The target is methylated-DNA--[protein]-cysteine S-methyltransferase from Alphaproteobacteria.

Target sequence: MSQNNNNYAAGFDTPLGRMILLAEDTSTENKKATSMQLIGLGFAGIKMNDEAVIADLSRQLGCQNVLSNPEKLRPLATQILDQPHKVPVSLRGTNFQKKVWRRLMEIPTGTTTTYGKISDNLQSAPRAVGTAVGKNPISLLVPCHRVIGSTGHLHGYRWGLDIKKSLLAAEGAPVSVAL

Starting minibinder sequence: SRMSARELKEEVARLFAEGKFTSILEAIKENRSSLSEEEFQEVISALKRLVPKAPPQAQTVFLLGIHKLEQ

Here is the predicted structure of the unmutated complex.
Amino acid sequence: MSQNNNNYAAGFDTPLGRMILLAEDTSTENKKATSMQLIGLGFAGIKMNDEAVIADLSRQLGCQNVLSNPEKLRPLATQILDQPHKVPVSLRGTNFQKKVWRRLMEIPTGTTTTYGKISDNLQSAPRAVGTAVGKNPISLLVPCHRVIGSTGHLHGYRWGLDIKKSLLAAEGAPVSVAL
Amino acid sequence: SRMSARELKEEVARLFAEGKFTSILEAIKENRSSLSEEEFQEVISALKRLVPKAPPQAQTVFLLGIHKLEQ
């Protein structure tokens, strides 16, 4: 059953940085308690402000009429911080993108892998894998920050290398060149 | 201020069992000024030993919170 669902966005100052959420409310068919699904998670910082992050995620996800509503999203933000493993998530992308993102979710905390290792595992080209990694719509929970180049280069992060460096440092991931 | 390092470690363990990571980080921050550096490191060490017991997605969030507390 399909009805027009509302999309909400908001930014939150957290110990993790300025976290930006994009979520879809699927309660138009039923009016039970929370039916918010996280569809995007990004970070505002040096590279992008809140509005830029929201616009970038909204464009990728095809969201129209995104409503600013911090109060509606605050329970989800708290859940991301307290019980991230229980956050309702909807991964939206091509079949190939989702294969890459699900593989990223297998990378253990405190470790890294390379674009080449992922591409070998998926029998795909490293450039195609790199493009999919860079399009990850749900940062943090899909740990794209754990993918680095074969020489230890970070190569990039959708929301800025400062955030990728901070995440890797906090996790105690192996130090490599240019960290 | 109101908790010793021992009491804080017990509170951290309790909150961890309840999945209240935000409350853990806040409790340590609120008591930071009443702890010596040695006591603070003892609390942080106790918290770090709990991290592997958390579900994988929670581990990242937890380690980021710890990293911020250490700054």
């Amino acid at each position: 059953m399909s009805q027009n669902n509302n999309n909400y966005a908001a930014g939150f100052d957290t110990p993790l940085g300025r976290m930006i959420l994009l979520a879809e409310d699927t309660s138009t068919e039923n009016k039970k308690a929370t039916s918010m699904q996280l569809i995007g998670l990004g970070f505002a910082g040096i590279k992008m402000n809140d509005e830029a992050v929201i616009a970038d995620l909204s464009r990728q996800l095809g969201c129209q009429n995104v409503l600013s509503n911090p109060e509606k999203l605050r329970p989800l933000a708290t859940q991301i911080l307290d019980q991230p493993h229980k956050v309702p998530v909807s991964l939206r992308g091509t079949n190939f993108q989702k294969k890459v993102w699900r593989r990223l979710m297998e990378i253990p905390t405190g470790t890294t892998t390379t674009y080449g290792k992922i591409s070998d595992n998926l029998q795909s080209a490293p450039r195609a894998v790199g493009t999919a990694v860079g399009k990850n719509p749900i940062s943090l929970l899909v740990p794209c920050h754990r993918v680095i180049g074969s020489t230890g280069h970070l190569h990039g992060y959708r929301w800025g290398l400062d955030i990728k460096k901070s995440l890797l440092a906090a996790e105690g991931a192996p130090v490599s060149v240019a960290l | 201020s109101r908790m010793s390092a021992r009491e804080l470690k017990e509170e951290v363990a309790r909150l961890f069992a309840e999945g209240k990571f935000t409350s853990i980080l806040e409790a340590i921050k609120e008591n930071r000024s009443s702890l010596s550096e040695e006591e603070f490191q003892e609390v942080i060490s106790a918290l770090k030993r709990l991290v592997p017991k958390a579900p994988p997605q929670a581990q990242t969030v937890f380690l980021l919170g710890i990293h911020k507390l250490e700054q």

All structures and effects described here are computational predictions, and none has been confirmed by experiment.

## Design 1: Gln57Pro and His67Phe

Substituting Gln57Pro and His67Phe into the starting binder, the first template, leaves predicted affinity about the same. Proline keeps glutamine's contacts with target Pro84 and His85 but cannot donate its hydrogen bond to the Leu141 backbone. Further along the binder's fourth helix, Phe67 touches target Ala169 as well as Ala170. Gains and losses may cancel, and the template stays.

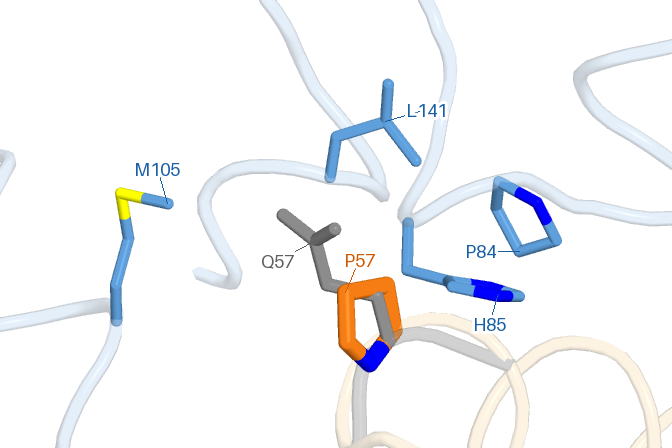
Gln57Pro near target Pro84, His85 and Leu141, with the old side chain gray, the new one orange and target residues blue. In every panel, a dashed line is a polar contact in that particular model; some don't hold up in repeat predictions, and the text doesn't count them.

## Design 2: Leu64Lys and Lys68Arg

With Leu64Lys and Lys68Arg, predicted affinity decreases. In the template, Leu64 lies against target Leu16, Leu167 and Ala170, while Lys68 meets target Pro15. The variant cannot be placed reliably, but putting a charge among those nonpolar side chains is a plausible cause.

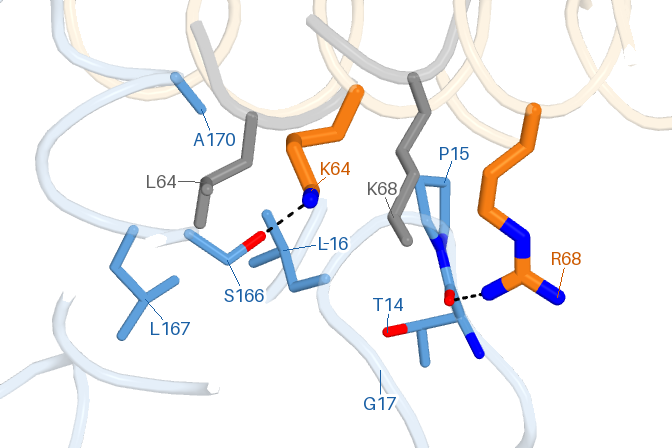
Leu64Lys and Lys68Arg beside target Pro15, Leu16, Leu167 and Ala170.

## Design 3: Gly19Lys and His67Asn

Gly19Lys with His67Asn comes out behind in the prediction. The binder's loop residue Gly19 only grazes target Asp82 and Gln83, and His67 rests on target Ala170. No dependable complex emerges for the variant. The loop may need glycine's flexibility, or the smaller asparagine may cover the target less well.

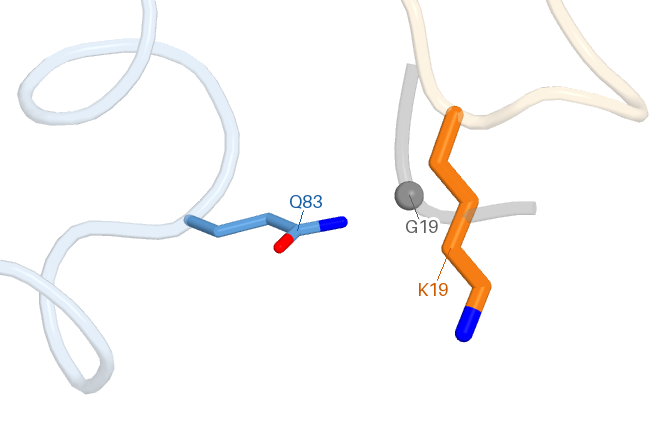
Gly19Lys next to target Gln83.

## Design 4: Lys20His and Gln57Ala

The predicted effect of Lys20His and Gln57Ala is negative. Binder Lys20 has little contact with target Asp82, whereas Gln57 lies along target Pro84 and His85. Alanine might give up packing that proline preserved in design 1, but the new arrangement is too uncertain to tell.

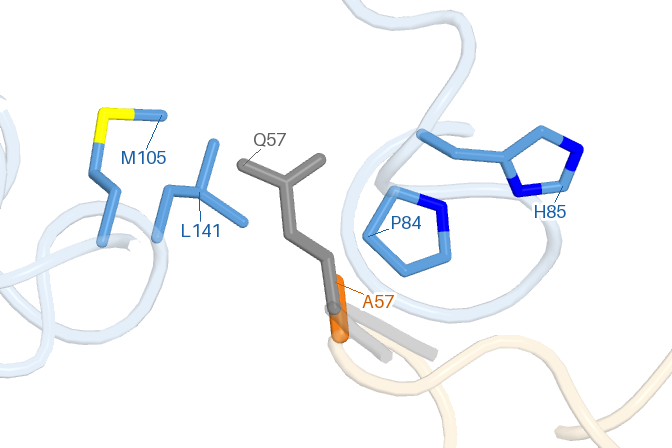
Gln57Ala with target Pro84, His85 and Leu141.

## Design 5: Val61Tyr and Lys68Leu

Predicted affinity decreases with Val61Tyr and Lys68Leu. The template's Val61 nestles among target Leu16, Leu81 and Pro84, and its Lys68 leans on target Pro15. The variant finds no convincing position, perhaps because tyrosine is too bulky for valine's space. The starting binder remains the template.

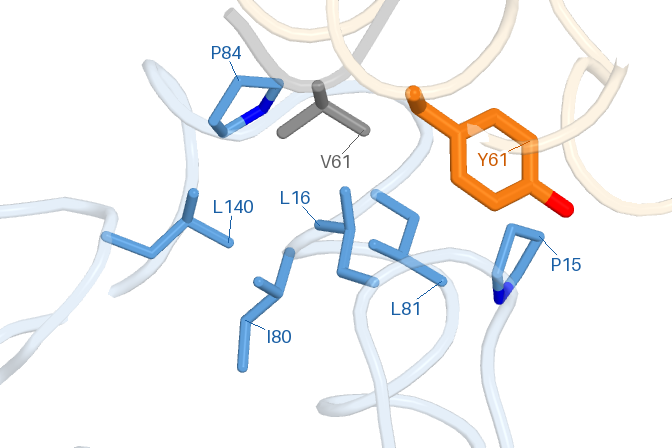
Val61Tyr among target Leu16, Leu81, Pro84 and Leu140.

## Design 6: Glu18Ala and Leu64Val

Glu18Ala and Leu64Val together come out ahead in the prediction. In the binder's first helix, residue 18 only brushes target Gln83, before and after. Val64 holds on to target Leu16 and Ala170 but no longer reaches Leu167, and binder Val61 loses target Leu16.

These contacts do not explain the gain, although removing a negative charge near target Asp82 could help. Both substitutions pass into the new template.

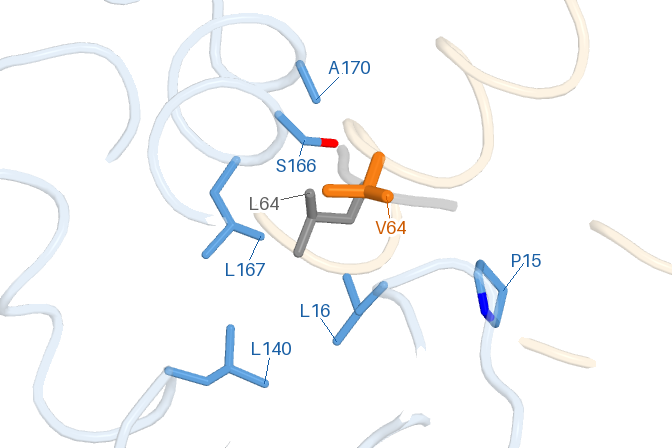
Leu64Val facing target Leu16, Leu167 and Ala170.

## Design 7: Val64Phe and Lys68Leu

With Val64Phe and Lys68Leu, predicted affinity increases greatly. Where valine touched target Leu16 and Ala170, phenylalanine spans Leu16, Leu140, Ser166 and Leu167. Binder residue 68 moves from target Pro15 to Leu16, while binder Leu25 picks up Pro15. Binder Thr60 loses its hydrogen bond to target Glu171.

The ring probably fills this leucine-lined patch more fully, with Leu68 extending the nonpolar cover, although their contributions cannot be separated. Lys68Leu also appeared in design 5, so one setback need not rule out a substitution. This design becomes the template.

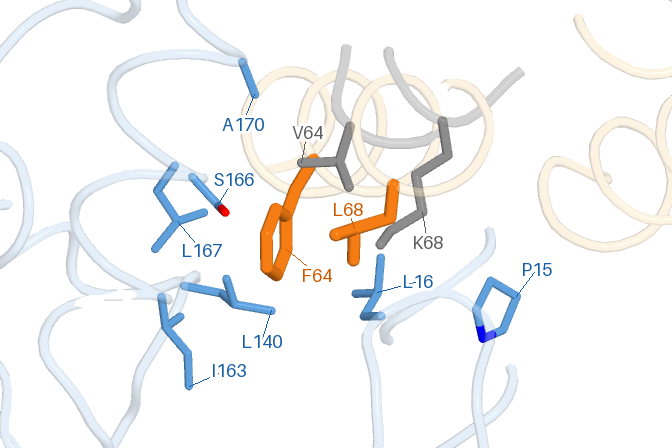
Val64Phe and Lys68Leu with target Pro15, Leu16, Leu140, Ser166 and Leu167.

## Design 8: Gln59Arg, Thr60Asp and Leu63Phe

Gln59Arg, Thr60Asp and Leu63Phe have a strongly negative predicted effect. In the template, Gln59 hydrogen-bonds to target Thr109, Thr60 touches target Leu140 and bonds to Arg146, and Leu63 covers target Ala170 and Glu171. The variant has no trustworthy placement. Aspartate might seem a good partner for Arg146, but it would also bring a negative charge near Glu171 and nonpolar Leu140.

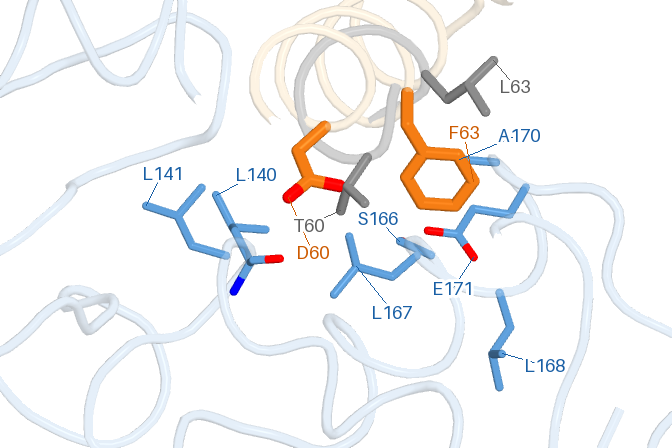
Thr60Asp and Leu63Phe, overlaid on the template's pose, near target Leu140, Ala170 and Glu171.

## Design 9: Phe21Lys and Phe64Trp

The design carrying Phe21Lys and Phe64Trp comes out far behind in the prediction. Tryptophan retains phenylalanine's partners, adds target Phe43, Ile163 and Ala170, and hydrogen-bonds to Ser166. In the binder's second helix, however, residue 21 and Thr22 lose their hydrogen bonds to target Asp82. That loss may outweigh the extra packing, and either substitution could be responsible.

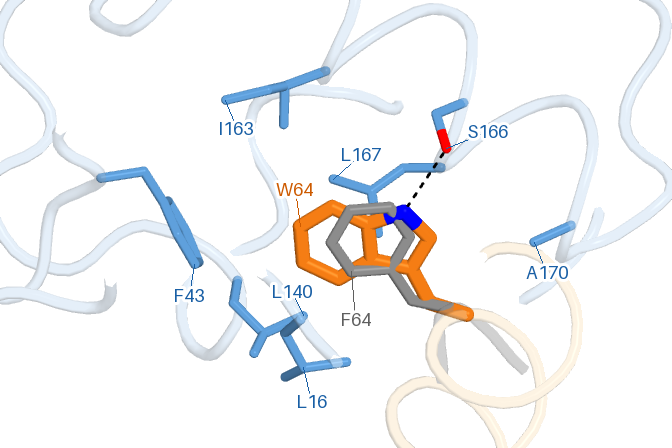
Phe64Trp surrounded by target Leu16, Phe43, Leu140, Ile163 and Ser166.

## Design 10: Pro56Arg, Val61Ile and Phe64Tyr

Predicted affinity decreases sharply with Pro56Arg, Val61Ile and Phe64Tyr. Arg56, like proline, only skims the target around Thr109. Ile61 keeps target Leu81 but trades Pro84 and Leu140 for Leu16, and binder Tyr64 and Thr60 also lose Leu140. The added methyl group or hydroxyl may keep the helix from settling against that leucine.

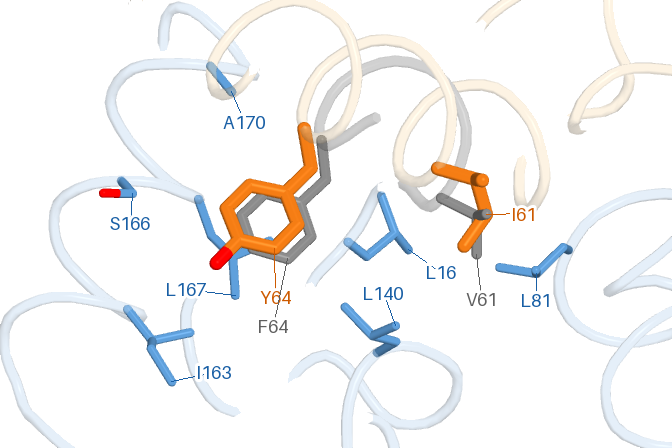
Phe64Tyr and Val61Ile near target Leu16, Leu81, Leu140 and Leu167.

## Design 11: Gly19His and His67Gln

For Gly19His with His67Gln, the predicted effect is strongly negative. The template's Gly19 sits at the fringe of target Asp82 and Gln83, and its His67 lies on target Ser166 and Ala170. The variant's contacts cannot be established. As in design 3, the loop loses glycine while histidine becomes an amide, so the two possible causes remain entangled.

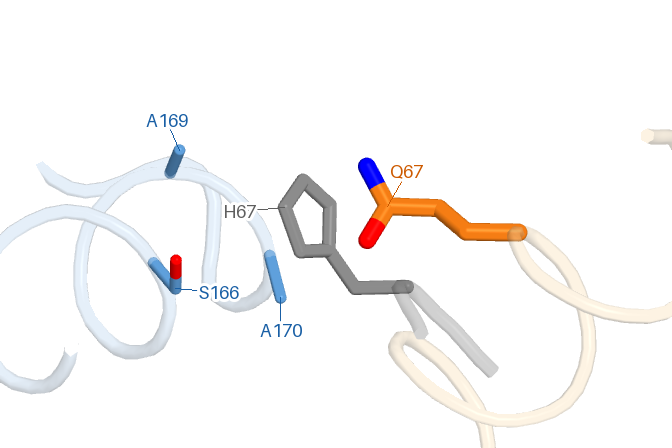
His67Gln beside target Ser166, Ala169 and Ala170.

## Design 12: Pro55Ser, Phe64Val and His67Gln

Combining Pro55Ser, Phe64Val and His67Gln decreases predicted affinity greatly. Ser55 still meets target His85, as proline did. Val64 touches target Pro15, Leu16 and Ala170 but gives up Leu140, Ser166 and Leu167, while Gln67 scarcely reaches target Ala170. This supports a role for the phenylalanine ring without isolating it.

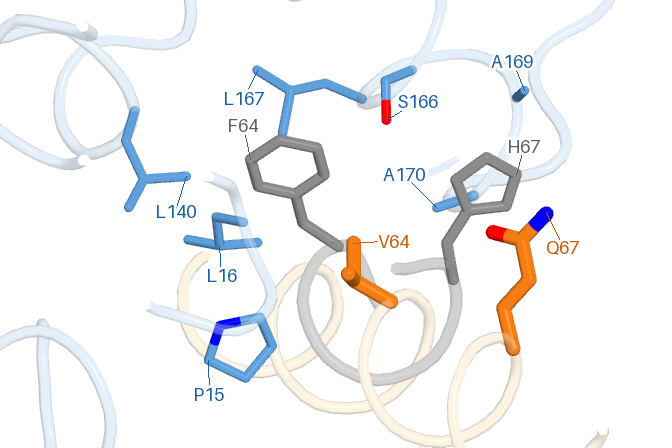
Phe64Val and His67Gln with target Leu16, Leu140, Ser166, Leu167 and Ala170.

## Design 13: Phe21Asn, Pro55Leu and Leu68Phe

Phe21Asn, Pro55Leu and Leu68Phe put the design far behind in the prediction. Asn21 keeps the backbone hydrogen bond to target Asp82 and adds bonds to the main chain of Leu81 and Asp82. Leu55 stays on target His85, and Phe68 on target Leu16.

Packing suffers nearby, as binder Phe62 leaves target Asp82 and Pro84, and binder Thr22 no longer presses against Asp82. New hydrogen bonds must pay for displacing water and may not make up for this.

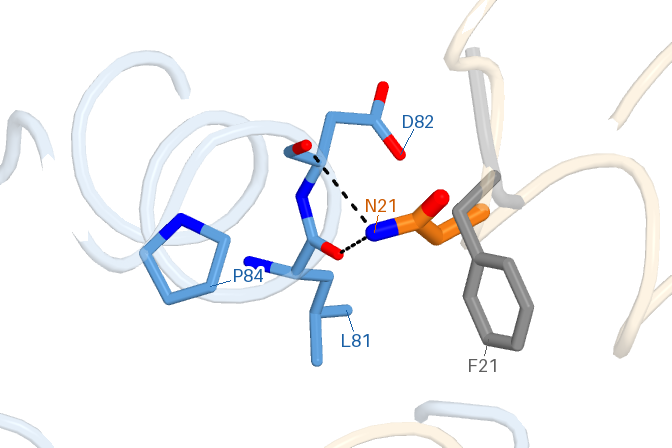
Phe21Asn next to target Leu81, Asp82 and Pro84.

## Design 14: Thr60Glu and Val61Met

Thr60Glu and Val61Met bring a large decrease in predicted affinity. The template's compact Thr60 bonds to target Arg146, and Val61 fits among target Leu81, Pro84 and Leu140. No reliable complex is obtained with the longer side chains. Crowding is a possible cause, as is repulsion between the new acid and target Glu171, echoing design 8.

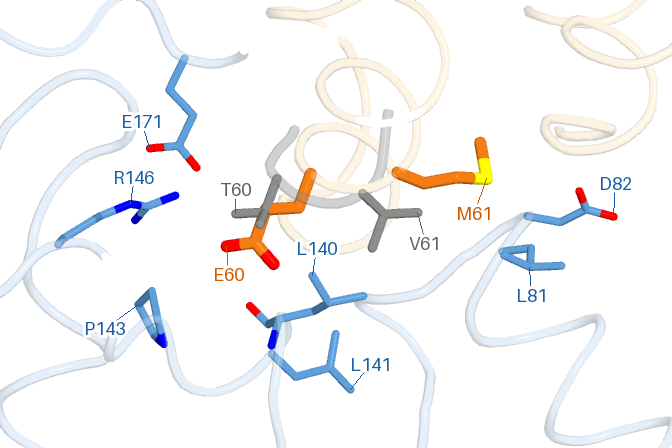
Val61Met and Thr60Glu, overlaid on the template's pose, near target Leu81, Leu140, Arg146 and Glu171.

## Design 15: Pro52Ala, Pro56Lys and Ala58Ser

The predicted effect of Pro52Ala, Pro56Lys and Ala58Ser is positive. Before and after, residue 52 in the binder's third helix makes no consistent target contact, and residue 56 only grazes target Thr109. Ser58 retains alanine's packing against target Pro84, while its hydroxyl bonds to the backbone and side chain of His85. Binder Thr60 also regains its bond to target Glu171.

Adding hydrogen bonds without sacrificing packing is the likeliest explanation, though replacing the prolines may also adjust the backbone. All three substitutions enter the template.

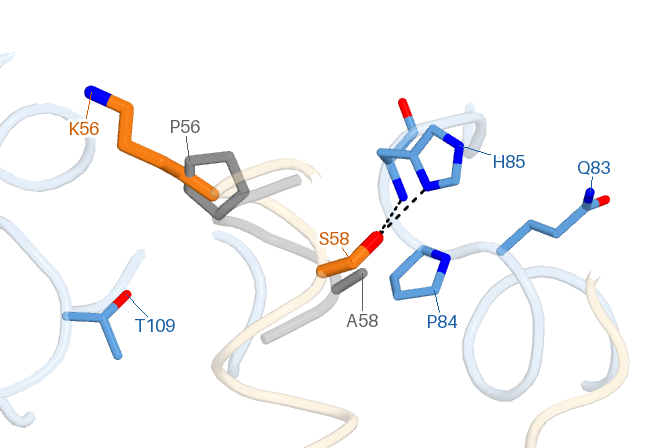
Ala58Ser and Pro56Lys with target Pro84, His85 and Thr109.

## Design 16: Gln57Val and Phe64Lys

With Gln57Val and Phe64Lys, predicted affinity decreases steeply. Binder residue 57 shifts from target His85 to Pro84. Lys64 touches target Pro15 and Leu16 and bonds to Ser166, but abandons Leu140 and Leu167. The bond between binder Thr60 and target Glu171 also disappears. As in design 2, lysine seems poorly suited to this nonpolar patch, and the template is kept.

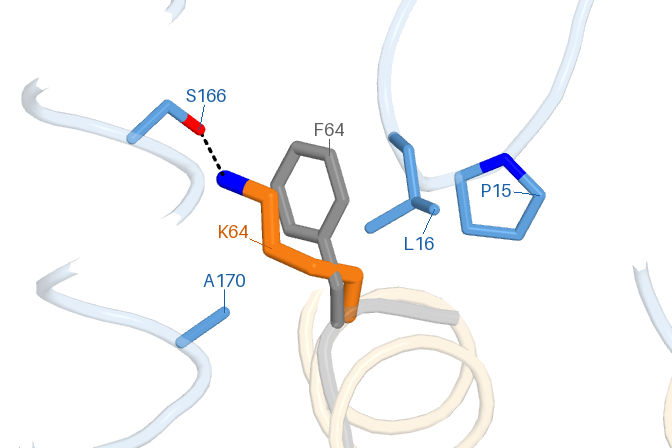
Phe64Lys, with the template overlaid on the new pose, near target Pro15, Leu16, Ser166 and Ala170.

## What the predictions favor

Design 15 is the best overall, far ahead of the starting binder in the prediction. It carries Glu18Ala, Pro52Ala, Pro56Lys, Ala58Ser, Leu64Phe and Lys68Leu.

Final sequence: SRMSARELKEEVARLFAAGKFTSILEAIKENRSSLSEEEFQEVISALKRLVAKAPKQSQTVFLFGIHLLEQ

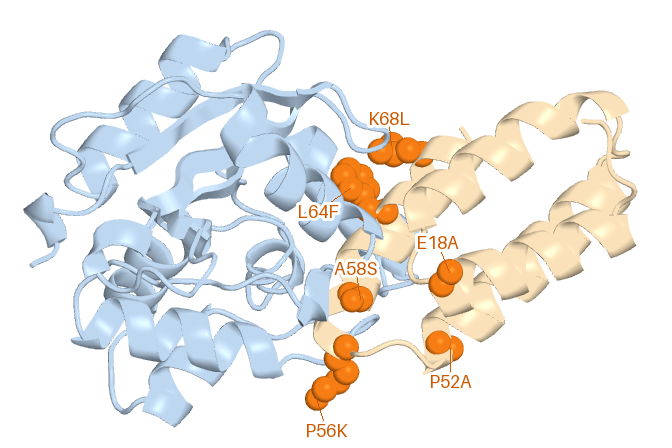
The final complex, with the target pale blue, the binder pale orange and side chains that differ from the start as orange spheres.

Every design changes several residues, so preferences at single positions are inferences. The binder's fourth helix carries most of the interface. The predictions favor phenylalanine at 64 against target Leu16, Leu140 and Leu167, flanked by leucine at 68 and a compact valine at 61. Small hydroxyl side chains suit the polar sites, with Ser58 bonding to target His85 and Thr60 to target Arg146 and Glu171. A ring at 67, either histidine or possibly phenylalanine, suits the surface around target Ala170. On the binder's second helix, Phe21 and Thr22 are best retained for their hold on target Asp82, along with Gly19 in the preceding loop.

The predictions disfavor designs with lysine, tyrosine or tryptophan at 64, acids at 60, larger residues at 61 or amides at 67. Extra contacts appear to be a poor trade when they loosen the binder's hold on target Asp82 or uncover the leucine patch.